Engineer: The target is the bacterial ribonuclease P protein component: MLPKRYKLTKRDGIKSILEEGEMIKTRYFVAKSIPDESGQSRFSILISAKISKKATIRNRLRRQIFEIIRLNIEEILKRGPRKTVILPRTSALSLTYQEIQKELLKTL

The starting minibinder is: DDDEDDEEEFRLVYLAAESLMSDAAKEAAKKMKGEEAEKIEKEIREYLSQFREYIEKAKKGGASAEEAADFAMEMLFDFLDKVDA

Analyst: Every structure and outcome here is a computed prediction, not a measurement.

Engineer: Binder Leu15 rests against target Lys15, and binder Asp70 hydrogen-bonds to target Ser48 and the Ala49 backbone. What would you expect from L15T with D70A?

Analyst: Expect weaker binding, likely, so the parent sequence stays. Thr15 touches target Lys15 and Glu19, but Ala70 cannot keep those hydrogen bonds, a plausible cost.

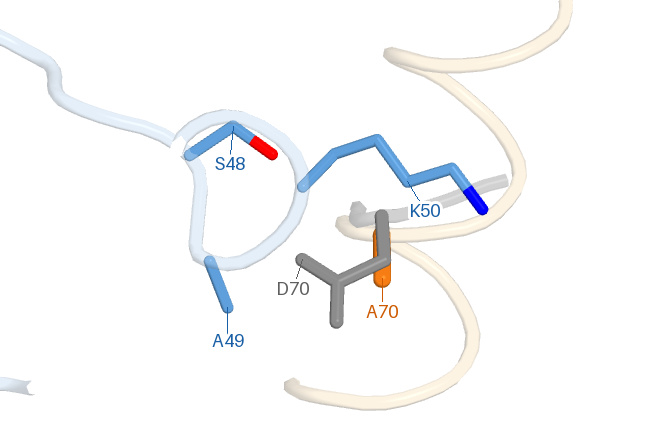
D70A beside target Ser48, Ala49 and Lys50, with the old side chain gray, the new orange and target residues blue. These views use one predicted model apiece and draw its polar contacts as dashes; the description keeps to bonds found in a majority of the models.

Engineer: Binder Ala69 grazes target Ser48, while binder Asp84 forms salt bridges with target Lys25 and Arg89. Is binding better after A69V and D84G?

Analyst: No, it's predicted to be far worse, with no reliable pose. Glycine removes the charge and may loosen the binder's third helix, though valine could also contribute.

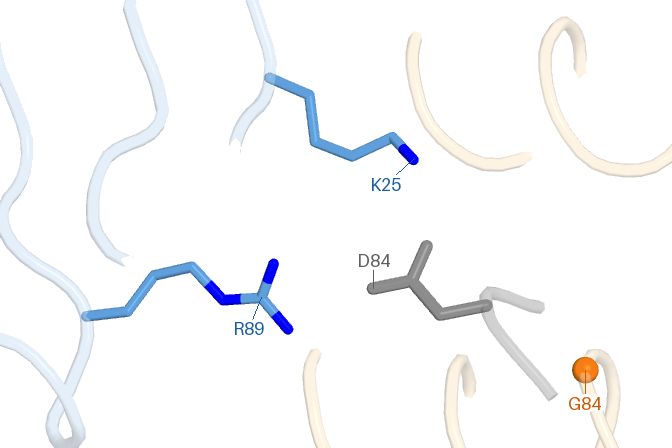
D84G overlaid on the parent pose, with target Lys25 and Arg89.

Engineer: Binder Leu20 sits against target Met23, Val30, Lys32 and Leu87. If we introduced L20W and D70L, which replaces that hydrogen-bonding aspartate, should we expect improvement?

Analyst: No, expect a steep decline and no dependable placement. Tryptophan may crowd this patch of target strands, and leucine's side chain cannot hydrogen-bond.

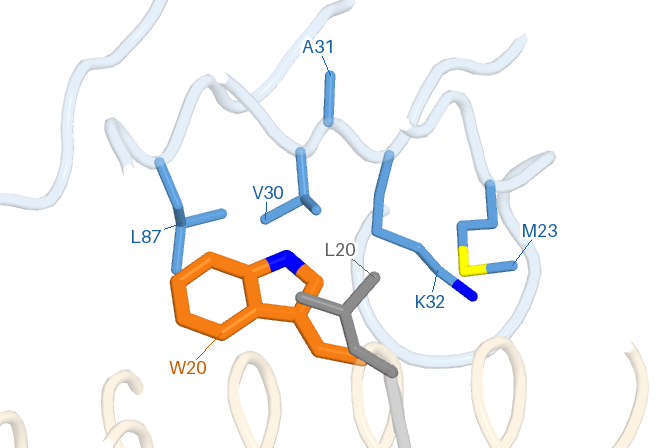
L20W overlaid on the parent pose, with target Met23, Val30, Lys32 and Leu87.

Engineer: Binder Glu9 touches target Leu46 and pairs with Arg62. Does E9D, with L20D on that same strand patch, compromise recognition?

Analyst: Yes, severely, in the prediction, and the pose becomes uncertain. Burying aspartate against a largely nonpolar surface is probably costly, though the shorter acid at position 9 may matter too.

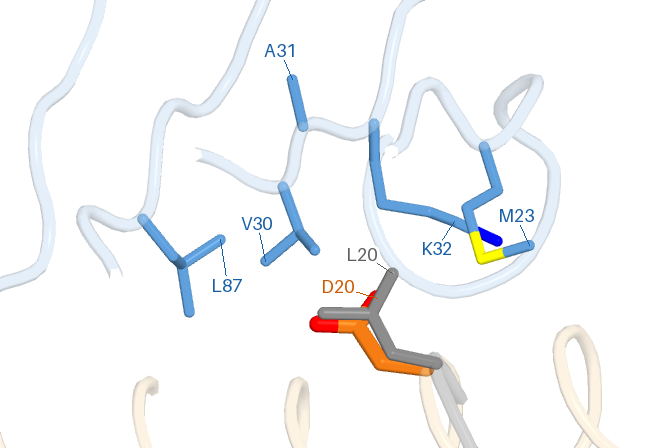
L20D overlaid on the parent pose, with target Met23, Val30, Lys32 and Leu87.

Engineer: Binder Glu4, in the opening loop, has no steady contact, and binder Leu15 meets target Lys15. Sort E4F with L15T: stronger, weaker or no change?

Analyst: A stronger predicted binder, and the new parent sequence. Phe4 lies against target Thr9, Lys10 and Ile14, while Thr15 touches target Leu18. The ring's added packing is a plausible cause, but it isn't isolated.

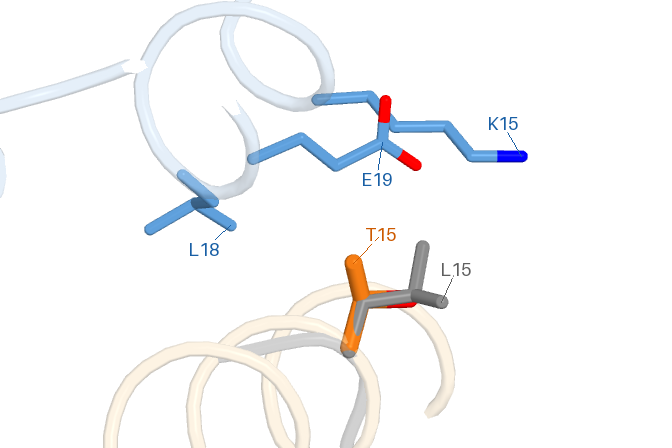
L15T with target Lys15, Leu18 and Glu19.

Engineer: Binder Leu12 contacts target Ile14, Lys15 and Leu18. Binder Phe77 and Leu80 touch target Arg89, and Leu80 also meets target Lys25. What would you expect from L12M, F77R and L80M?

Analyst: Expect much weaker binding. Met12 keeps target Ile14 and reaches Leu46 but leaves Lys15 and Leu18. Arg77 and Met80 both lose target Arg89, and the new positive charge may be repelled there.

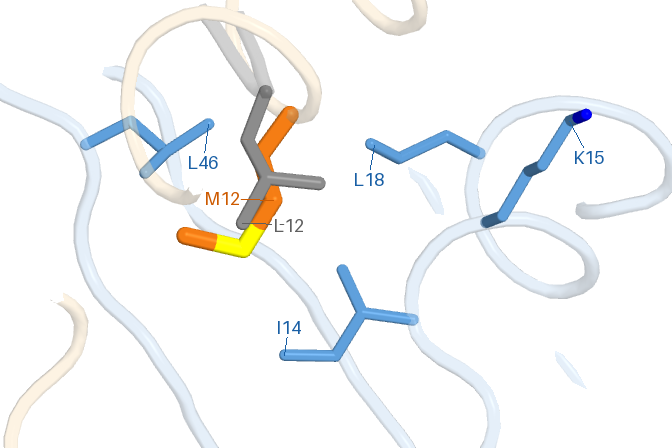
L12M with target Ile14, Lys15, Leu18 and Leu46.

Engineer: Binder Glu8 pairs with target Lys10, and binder Asp23 with target Lys32, besides touching Met23. Is binding better after E8R and D23S?

Analyst: No, it's modelled as far worse, without a trustworthy pose. Both acids that pair with these lysines disappear, and arginine probably adds repulsion.

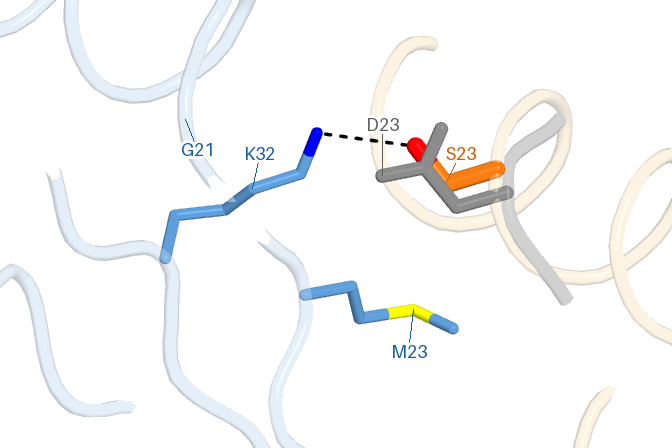
D23S with target Gly21, Met23 and Lys32.

Engineer: If we introduced E8D and D84K, changing the partners of target Lys10 and of Lys25 and Arg89, should we expect improvement?

Analyst: No, expect a decline. Asp8 only brushes target Lys10, and Lys84 finds no steady partner. Reach probably matters at the first position and charge at the second.

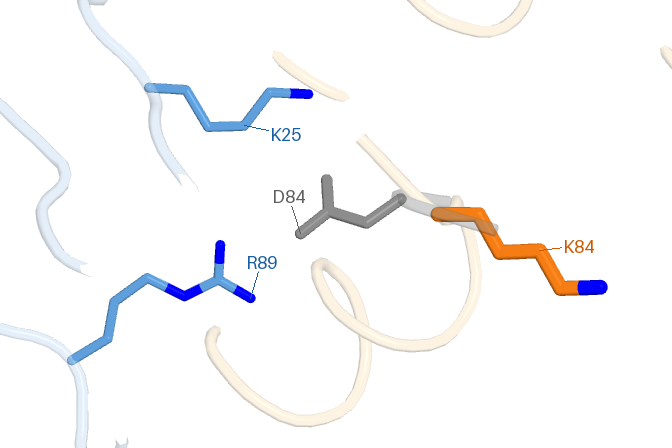
D84K with target Lys25 and Arg89.

Engineer: Binder Asp1 skims target Lys10, binder Glu8 pairs with it, and binder Phe4 covers target Thr9, Lys10 and Ile14. Do D1R, F4D and E8Q compromise recognition?

Analyst: Yes, predicted recognition suffers. Arg1 and Asp4 make no lasting contact, and Gln8 scarcely reaches target Lys10. Losing both ring packing and a salt bridge likely loosens this end.

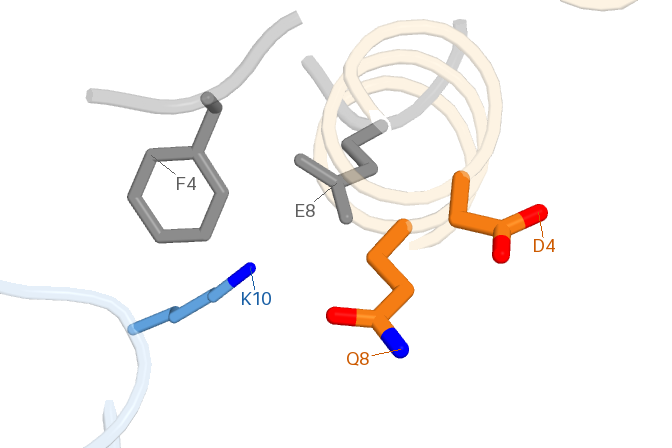
F4D and E8Q near target Lys10, with the old binder overlaid on the new pose.

Engineer: Binder Phe77 leans on target Arg89. Is F77W alone stronger, weaker or no change?

Analyst: A weaker predicted binder, so it isn't kept. Trp77 adds target Val30, but binder Asp84 loses its bridge to target Arg89, and binder Thr15 leaves target Leu18. Those losses may outweigh the gains in this background.

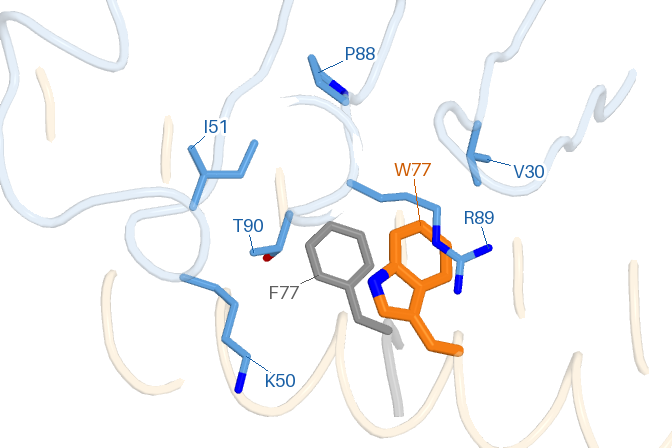
F77W with target Val30, Lys50, Pro88 and Arg89.

Engineer: Binder Leu12 lies along target Ile14, Lys15 and Leu18, and binder Asp81 pairs with target Arg89. What would you expect from L12V and D81Q?

Analyst: Expect far weaker binding, with no convincing pose. Valine may be too short to reach that target helix, and neutral glutamine cannot form the salt bridge.

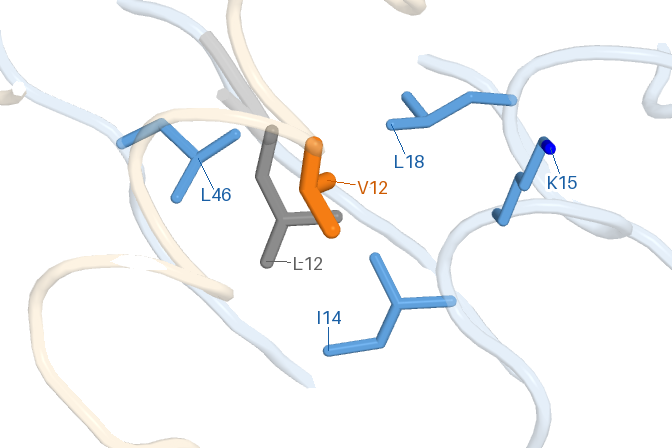
L12V with target Ile14, Lys15, Leu18 and Leu46.

Engineer: Binder Phe4 meets target Thr9, Lys10 and Ile14, and binder Asp23 meets target Met23 and Lys32. Is binding better after F4W and D23Y?

Analyst: No, it's predicted to be worse. Trp4 adds target Leu8, while Tyr23 keeps both neighbors but forfeits the salt bridge. That loss, or reduced packing along the binder's first helix, may offset the larger ring.

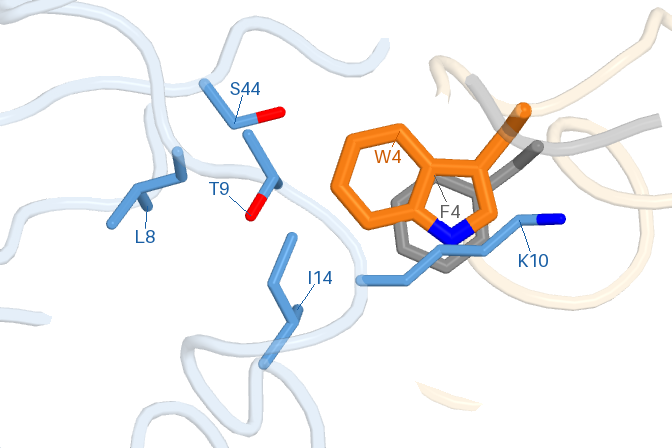
F4W with target Leu8, Thr9, Lys10 and Ile14.

Engineer: Binder Val13 only just reaches target Leu46. If we introduced V13M, should we expect improvement?

Analyst: Yes, improvement is expected, and this mutant becomes the parent sequence. Met13 extends across target Leu46, Ile47 and Ser48. The longer, flexible side chain probably fills space that valine leaves empty.

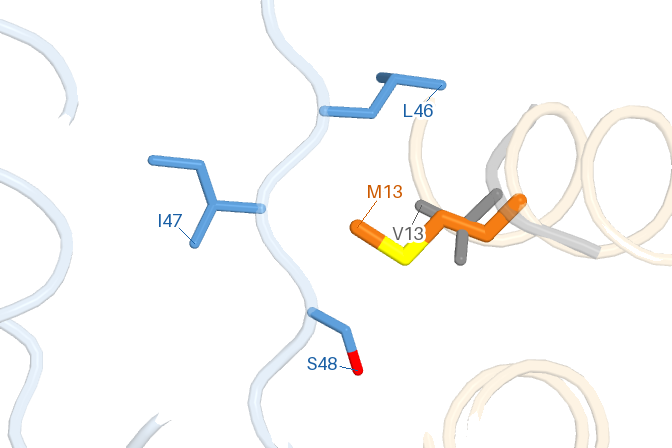
V13M with target Leu46, Ile47 and Ser48.

Engineer: Binder Leu20 still contacts target Met23, Val30, Lys32 and Leu87. Does L20E compromise recognition?

Analyst: Yes, predicted recognition falls sharply, and no pose is credible. This lone mutation suggests the patch rejects an acid, despite target Lys32 nearby.

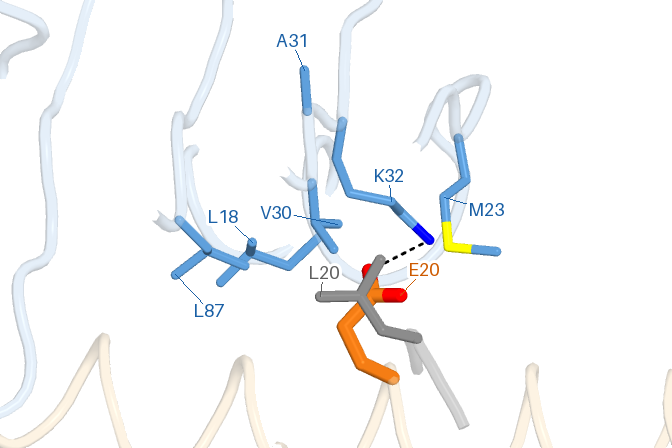
L20E with target Met23, Val30, Lys32 and Leu87.

Engineer: Take E9R, where binder Glu9 meets target Leu46 and Arg62, with L20M on that same patch. Stronger, weaker or no change?

Analyst: A stronger predicted binder, and both mutations join the parent sequence. Arg9 hydrogen-bonds to the backbone of target Ile47, while binder Asp1 takes over pairing with target Arg62. Met20 keeps target Met23, Val30 and Lys32, trading Leu87 for Ala31. It probably fits by staying nonpolar and slender, though either mutation could supply the gain.

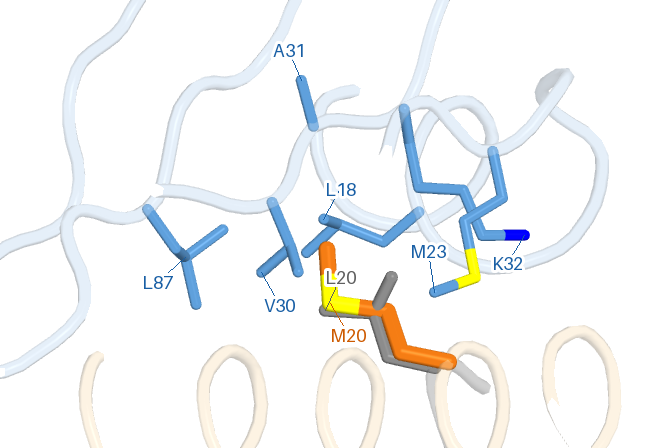
L20M with target Met23, Val30, Ala31, Lys32 and Leu87.

Engineer: Binder Ser22 and Lys42 have no steady target contact, and binder Phe77 rests on target Arg89. What would you expect from S22K, K42R and F77W?

Analyst: Expect stronger binding, probably, and all three are kept. Lys22 and Arg42 still lack steady contacts. Trp77 again adds target Val30, and binder Asp84 again loses target Arg89. The contacts don't explain why this combination helps when F77W alone hurts an earlier parent sequence.

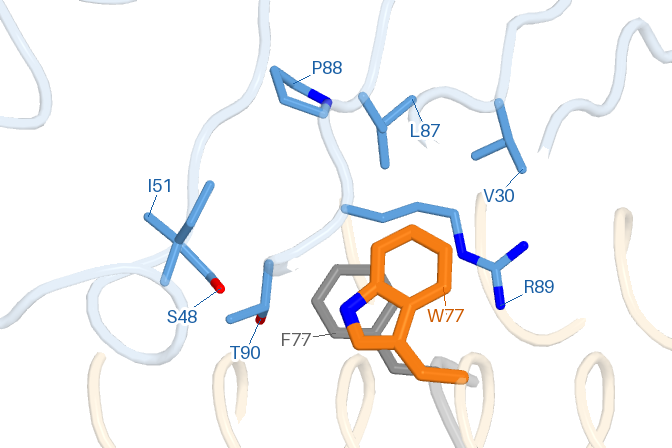
F77W with target Val30, Leu87, Pro88 and Arg89.

Engineer: Which design is best overall?

Analyst: This last mutant, predicted to be far better than the start, with a confidently modelled interface. It carries E4F, E9R, V13M, L15T, L20M, S22K, K42R and F77W: DDDFDDEERFRLMYTAAESMMKDAAKEAAKKMKGEEAEKIEREIREYLSQFREYIEKAKKGGASAEEAADFAMEMLWDFLDKVDA

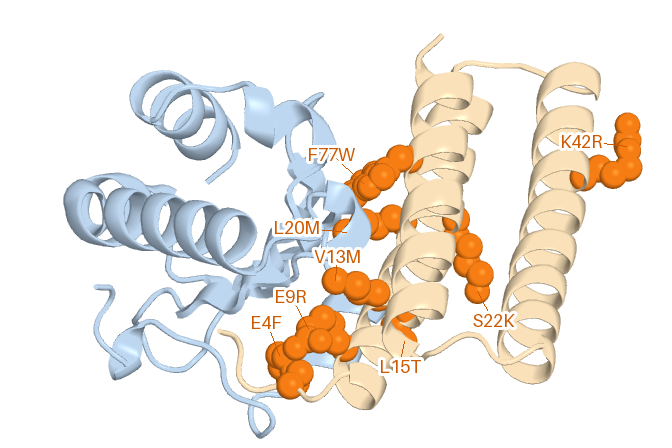
The final complex, target pale blue and binder pale orange, with side chains that differ from the start as orange spheres.

Engineer: What does this target want from a binder?

Analyst: The predictions favor a nonpolar core flanked by acids. On the binder, that means phenylalanine at 4 and leucine at 12 against target Ile14 and Leu46, methionine at 13 along target Leu46 to Ser48, and leucine or methionine at 20 over target Met23 and Val30. Position 77 suits an aromatic beside target Arg89, with tryptophan's value depending on context.

They also favor keeping binder Glu8, Asp23, Asp81 and Asp84 opposite target Lys10, Lys32, Arg89 and Lys25, respectively, and binder Asp70 hydrogen-bonded to the target backbone around Ala49. Most of that evidence comes from combined mutations. The clearest thing to avoid is an acid at binder position 20. More tentatively, avoid a bulky ring there, a shorter side chain at 12, and removing or reversing those flanking charges.